Target, an archaeal DUF5615 domain-containing protein: MSAKLLLDEMYTGFKEYFEILGWEVTTVHEEGLSGAEDKEIVKYAKKNNLLIVTQDQKPAELAELMEIPNVLISKRAIAELIDSEIRKKYQEE

Starting binder, a 78-residue minibinder: MSKRRRLNILKALAKRMRKALKNNDSKAQSKVIGDALDQAGNAKSDDDREAFMKMAIAMVITIAPMKVLRKPAGLANQ

Backbone model:
Amino acid sequence: MSAKLLLDEMYTGFKEYFEILGWEVTTVHEEGLSGAEDKEIVKYAKKNNLLIVTQDQKPAELAELMEIPNVLISKRAIAELIDSEIRKKYQEE
Amino acid sequence: MSKRRRLNILKALAKRMRKALKNNDSKAQSKVIGDALDQAGNAKSDDDREAFMKMAIAMVITIAPMKVLRKPAGLANQ
Repeated sequence: MSAKLLLDEMYTGFKEYFEILGWEVTTVHEEGLSGAEDKEIVKYAKKNNLLIVTQDQKPAELAELMEIPNVLISKRAIAELIDSEIRKKYQEE
Repeated sequence: MSKRRRLNILKALAKRMRKALKNNDSKAQSKVIGDALDQAGNAKSDDDREAFMKMAIAMVITIAPMKVLRKPAGLANQ
């Protein structure tokens, strides 16, 4: 696991679990970005080589518009992965 | 279950996931996530259920297809 995670406010409660998995993790709160606009958060993540973990499509769209290399993990992507894993488990992969 | 036992189970799941990631073993990755979900489904307390659900979600996020770097037009491998 080579990237450092930046957890948005909705994922703050997951920090311990990502750390147990071996991720290096920080949060929007810990980086002093509480109340910052999504654009500021995304620019910060690019500058500091952080992978943003967010459920919100708005930061993902902003990253695309600003051509920022650290891409956000969206709710759709998470839902698709959970569906795929459930199918593998119950469809006798 | 006790907090210590729960943490030990979480650490064991994490170790299995790290090994599955190192080996690029997608079947093992799915199995570990499923086992975490089974722990949550069999949990007798809200604290246990929350912990194992959060671990399963964190593992799914860990194996999520990366929304890779958006490369500028004409700059391959940037």

The site was a largely hydrophobic patch formed by target Phe14, Tyr17, Phe18, Ile20, Leu21, Trp23 and Ile82, bordered by the charged Glu85 and Lys89. The binder's third helix lay across the patch, its first helix met target Tyr17, Ile20 and Leu21, and its second reached the charged edge. All structures and binding outcomes were computational predictions, and none was measured. Each design was built on, and compared with, the best one so far, called the baseline.

The first design mutated serine 30 to alanine, threonine 62 to glutamine and isoleucine 63 to valine, and scored below the starting binder. Binder Ser30 and Thr62 had hydrogen-bonded to target Glu85 and Trp23, respectively, and Ile63 had rested against that same glutamate. Alanine cannot replace a hydroxyl, but no reliable pose emerged to show which change mattered.

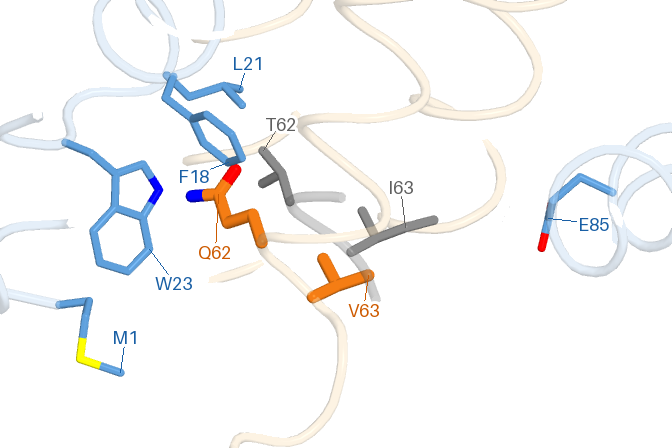
Threonine 62 to glutamine and isoleucine 63 to valine near target Trp23 and Glu85, with old side chains gray, new ones orange and target residues blue. Dashes in these pictures mark polar contacts in a single prediction; the text counts only contacts that most of the models share.

Alanine 58 to valine, threonine 62 to glycine and isoleucine 63 to valine together had a strongly negative predicted effect. Binder Ala58 had sat against target Tyr17 and Phe18. The new pose was too uncertain to interpret, although glycine generally destabilizes helices and would leave no side chain facing target Trp23.

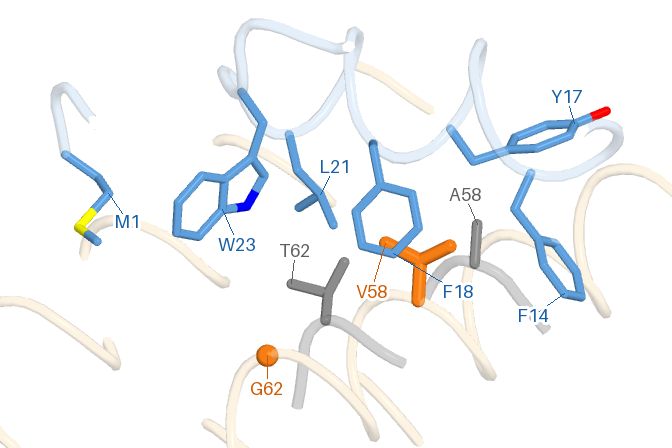
Alanine 58 to valine and threonine 62 to glycine, with target Tyr17, Phe18 and Trp23.

Proline 72 to arginine, made alone, scored above the starting binder and became the baseline. The proline had made no consistent contact, and the arginine only grazed target Glu67. However, the pose shifted, bringing binder Ala64 against target Val71 and binder Pro65 against target Leu51 and Val71. The benefit probably came from this new packing on the target's strands, perhaps because removing a proline let the helix settle differently.

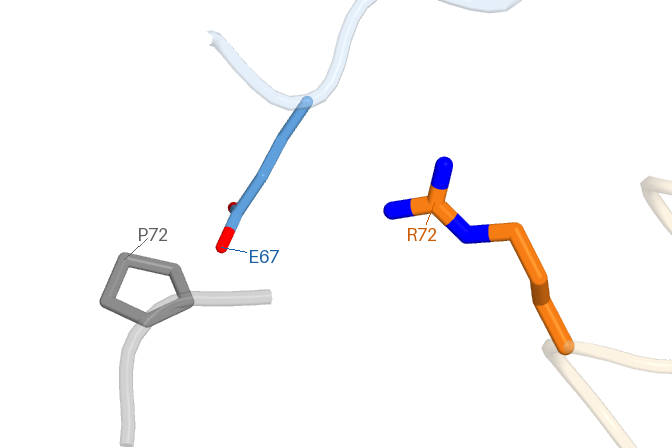
Proline 72 to arginine near target Glu67, with the old binder superimposed on the new pose.

A design combining serine 30 to alanine, leucine 37 to valine and alanine 51 to glutamine scored far below the baseline. The hydrogen bond to target Glu85 disappeared, and binder residue 37 exchanged light contact with target Ile82 and Ile86 for light contact with Glu85. Target Tyr17 lost its packing against binder Leu10 and only brushed the new glutamine, so both edges of the site appeared to loosen.

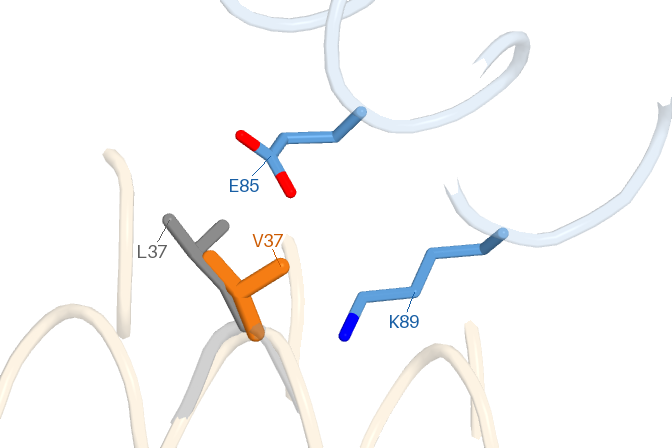
Leucine 37 to valine near target Glu85 and Lys89, with the old binder superimposed on the new pose.

The predicted effect of alanine 14 to glutamate, leucine 37 to phenylalanine and isoleucine 57 to asparagine was strongly negative. Binder Ala14 had faced target Ile20 and Leu21, and binder Ile57 had contacted target Phe14, Ile78 and Ile82. Burying charged or polar groups against such residues is usually costly, which may explain why no dependable pose was found.

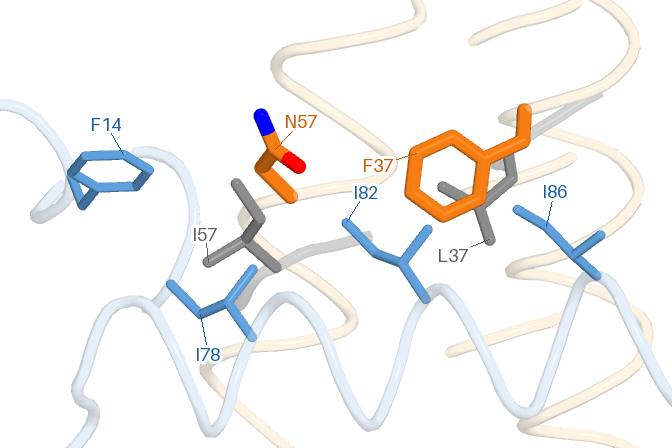
Isoleucine 57 to asparagine and leucine 37 to phenylalanine, with target Phe14, Ile78, Ile82 and Ile86.

With alanine 14 to leucine, isoleucine 61 to tyrosine and leucine 69 to isoleucine, the design scored far below the baseline. Binder Leu69 had lacked a stable contact, whereas Ile61 had nestled among target Tyr11, Phe18, Ile73 and Ile78. Larger side chains at binder positions 14 and 61 may have crowded the interface, though the pose was too uncertain to confirm this.

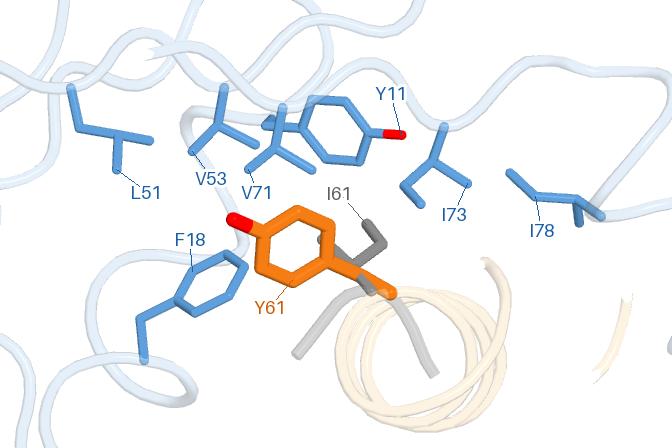
Isoleucine 61 to tyrosine among target Tyr11, Phe18, Ile73 and Ile78.

Serine 30 to tyrosine, as a single mutation, had a large negative predicted effect. The ring lay against target Glu85, but the serine's hydrogen bond to it was gone. This suggested that the position needed a short side chain holding its hydroxyl close to the carboxylate, and that extra bulk was no substitute.

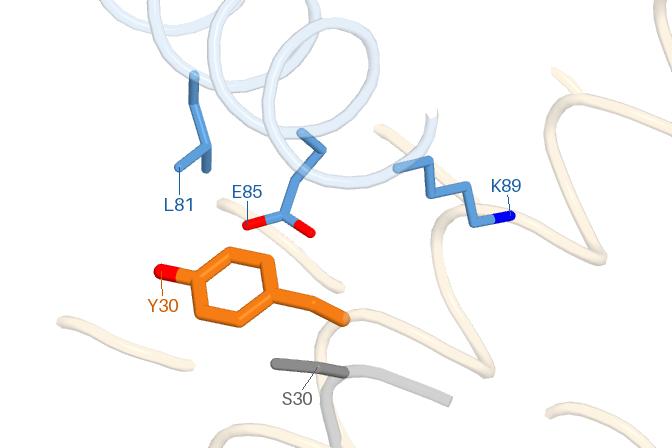
Serine 30 to tyrosine beside target Leu81, Glu85 and Lys89.

The next design carried alanine 12 to glycine, serine 26 to alanine and serine 30 to asparagine, and scored below the baseline. Binder positions 12 and 26 had no lasting target contact before or after. Asparagine, although polar, made only marginal contact with target Glu85, and new packing of binder Met53 on target Ile82 evidently did not compensate. The glycine may also have weakened the first helix.

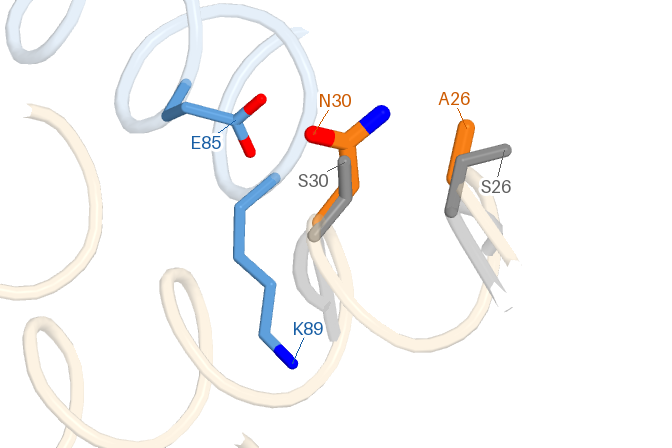
Serine 30 to asparagine and serine 26 to alanine, with target Glu85 and Lys89.

Mutating arginine 18 to leucine, leucine 37 to phenylalanine and lysine 54 to leucine had a negative predicted effect. Binder Leu18 still met target Leu21 but could not keep the arginine's hydrogen bond to the backbone of target Ile20. Binder Leu54 preserved packing on target Phe14 and Tyr17, while the new phenylalanine leaned on target Glu85. Binder Leu10 moved from target Tyr17 to Ile20, and binder Met55 and Ala58 lost contact with Ile20 and Tyr17, respectively. Added hydrophobicity thus brought no better fit.

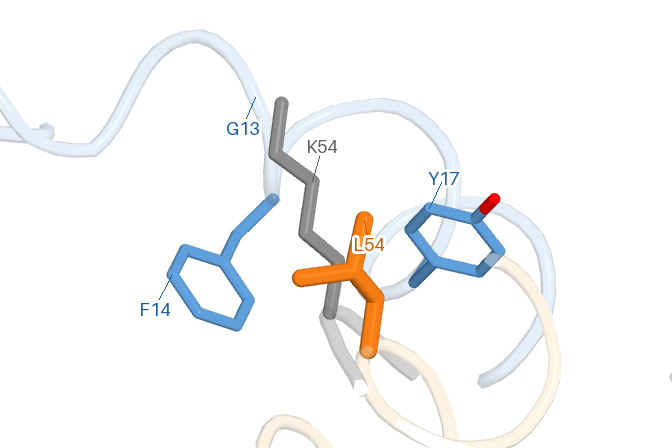
Lysine 54 to leucine beside target Gly13, Phe14 and Tyr17.

Arginine 18 to threonine, methionine 59 to alanine and isoleucine 61 to leucine scored far below the baseline. No trustworthy pose was obtained. The shorter side chains probably could not reach the backbone of target Ile20 or the side chain of target Leu21, and leucine's different branching may have suited the pocket around target Phe18 poorly.

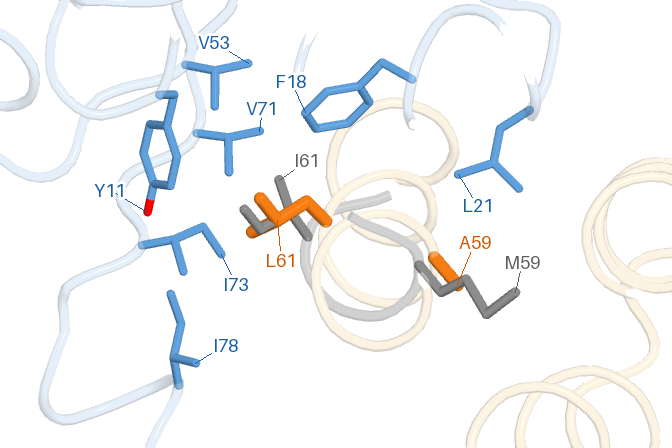
Isoleucine 61 to leucine and methionine 59 to alanine, with target Phe18, Leu21 and Ile73.

Alanine 58 to valine, threonine 62 to alanine and proline 65 to isoleucine scored far above the baseline and were all carried forward. Binder Ile65 kept the proline's contacts with target Leu51 and Val71 and extended to Leu5, Phe18 and Trp23, while binder Val58 added target Phe14. Binder Ala62 stayed against target Trp23 without the threonine's hydrogen bond. Elsewhere, binder Lys54 bonded to the backbone of target Gly13, and binder Met55 and Met59 drew away from target Leu21. Better filling of the hydrophobic patch was the likely cause, though no mutation could be credited alone. Valine 58 had also appeared in the second design, so its value depended on context or was masked there.

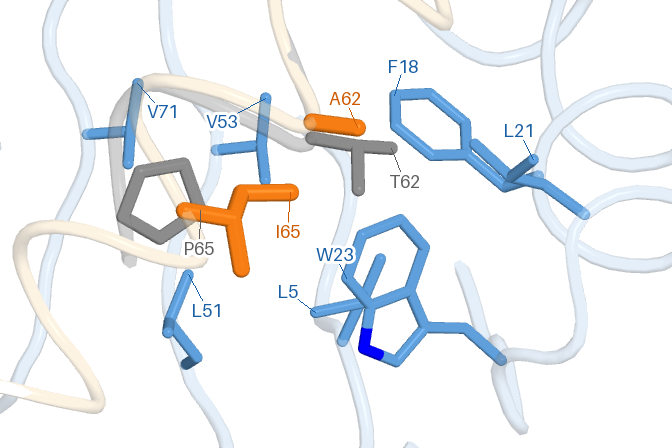
Proline 65 to isoleucine and threonine 62 to alanine, with target Leu5, Phe18, Trp23, Leu51 and Val71.

The predicted effect of leucine 7 to isoleucine, aspartate 35 to alanine and aspartate 38 to asparagine was neutral, and the baseline was kept. Binder residue 7 lost target Ile20, both aspartates' salt bridges to target Lys89 vanished, and so did a hydrogen bond from binder Asp38 to target Tyr90. These peripheral contacts seemed to contribute little, as is common for ion pairs exposed to water.

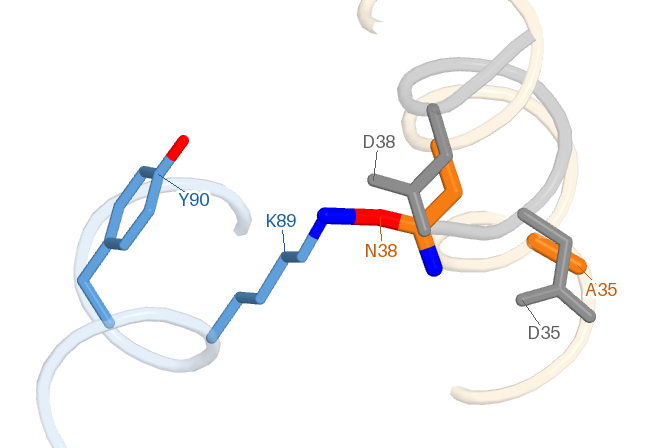
Aspartate 38 to asparagine and aspartate 35 to alanine, with target Lys89 and Tyr90.

Methionine 55 to glutamate, valine 58 to leucine and methionine 59 to aspartate scored far below the baseline. The leucine kept the valine's aromatic partners, but the acidic residues largely withdrew from target Tyr17, Ile20 and Leu21. Binder Ala14 and Ala51 also lost packing, and the bond to target Gly13 broke, although binder Met66 gained target Trp23. Charge beside a nonpolar surface was a plausible cause.

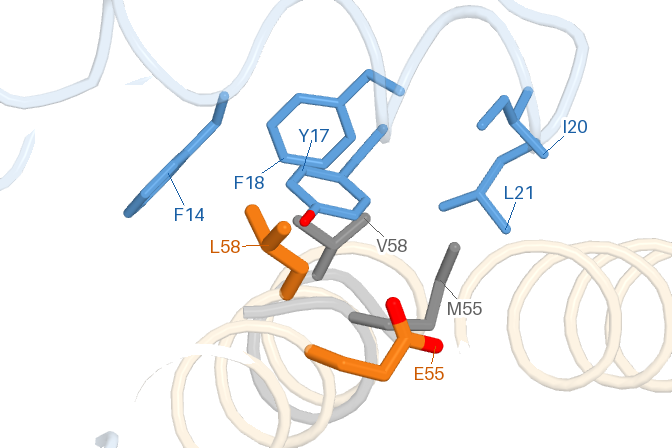
Valine 58 to leucine and methionine 55 to glutamate, with target Phe14, Tyr17, Phe18 and Ile20.

A design with leucine 37 to methionine, leucine 69 to methionine and arginine 72 to lysine scored about level with the baseline and was not adopted. Binder Met37 retained target Ile82 and Ile86, binder Met69 kept target Ala3 but lost Leu51, and the lysine sat more loosely against target Pro69. These conservative exchanges appeared to be tolerated.

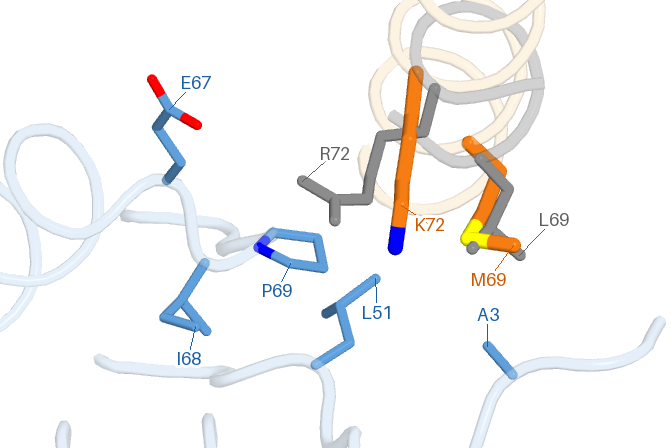
Leucine 69 to methionine and arginine 72 to lysine, with target Ala3, Leu51 and Pro69.

For methionine 17 to tryptophan, leucine 21 to methionine and alanine 51 to tyrosine, the predicted effect was strongly negative. The tryptophan reached only target Leu21, as its predecessor had, the new methionine made no persistent contact, and the tyrosine merely skimmed target Tyr17. Binder Met55, Val58 and Met59 gained target Leu21, but binder Leu10, Leu37 and Lys54 lost their links to target Tyr17, Ile86 and Gly13, respectively. The large rings may have disturbed how the helices sat.

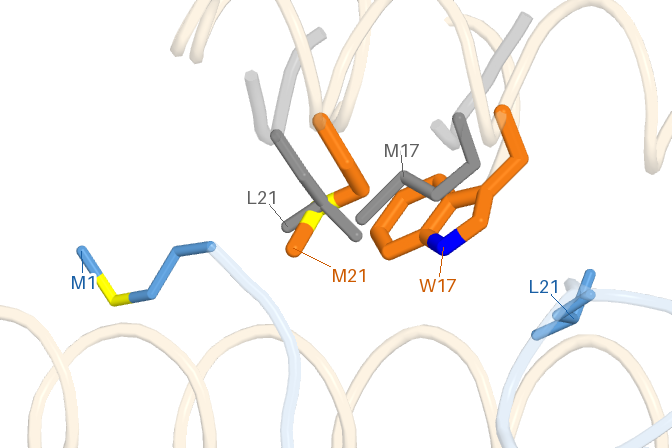
Methionine 17 to tryptophan and leucine 21 to methionine, with target Met1 and Leu21.

Lysine 11 to proline, leucine 21 to lysine and leucine 69 to glutamate scored below the baseline. Binder Lys21 hydrogen-bonded to the backbone of target Leu21, and binder Glu69 to target Trp23 and the Ala3 backbone. However, binder residue 69 left target Leu51, and binder Leu10, Ala14 and Ala51 lost packing on target Tyr17 or Leu21. The new bonds apparently did not repay these losses, to which a proline in the first helix may have contributed.

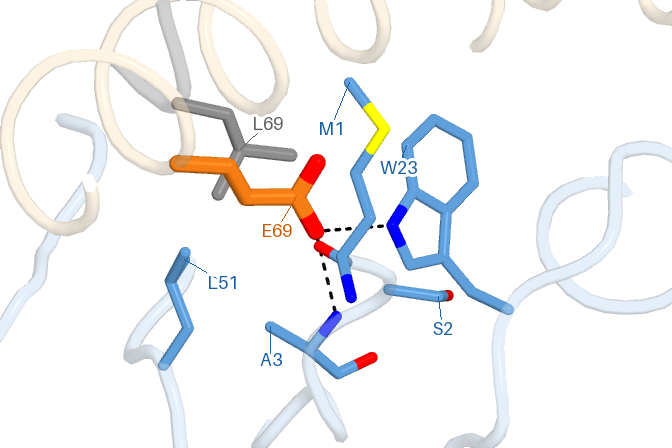
Leucine 69 to glutamate among target Ala3, Trp23 and Leu51.

Lysine 19 to proline, alanine 51 to lysine and isoleucine 57 to methionine had a positive predicted effect and formed the new baseline. Binder position 19 remained off the interface, and the new lysine only brushed target Tyr17. Binder Met57 kept target Phe14 and Ile78 and added Ile82, while binder Met55, Ile61 and Met66 gained target Leu21, Phe14 and Trp23, respectively. This packing seemed to outweigh the loss of binder Asp35's salt bridge and of contacts with target Ile86 and Gly13, though the three mutations were not separated.

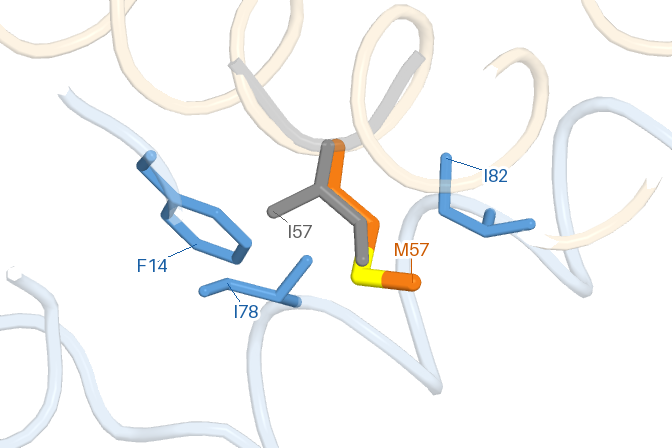
Isoleucine 57 to methionine among target Phe14, Ile78 and Ile82.

That design was the best overall, scoring far above the starting binder with a confidently predicted interface. It carried Pro19, Lys51, Met57, Val58, Ala62, Ile65 and Arg72.

Final binder: MSKRRRLNILKALAKRMRPALKNNDSKAQSKVIGDALDQAGNAKSDDDREKFMKMAMVMVIAIAIMKVLRKRAGLANQ

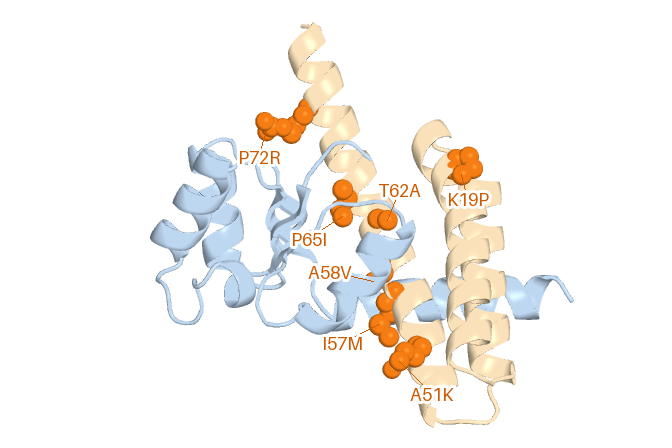
The final complex, with the target pale blue, the binder pale orange and side chains that differ from the start as orange spheres.

The predictions favored a continuous hydrophobic face on the binder's third helix. Methionine 57, valine 58 and isoleucine 61 covered the region around target Phe14, Phe18 and Ile78, a small alanine 62 lay against target Trp23, and isoleucine 65 reached target Leu5, Leu51 and Val71. Arginine was preferred to proline at binder position 72. Around this core, the favored designs kept binder Ala14 small and Met55 and Met59 nonpolar near target Leu21, with binder Ser30 hydrogen-bonded to target Glu85 and binder Arg18 to the backbone of target Ile20. The salt bridges to target Lys89 appeared dispensable.

The predictions disfavored every replacement tried for binder Ser30, Ala14, Arg18 and Ile61, as well as designs placing polar or acidic residues at binder positions 55, 57 and 59 or large rings at 17, 37 and 51. Of these warnings, only tyrosine at position 30 was tested alone, and the rest were inferred from combined mutations.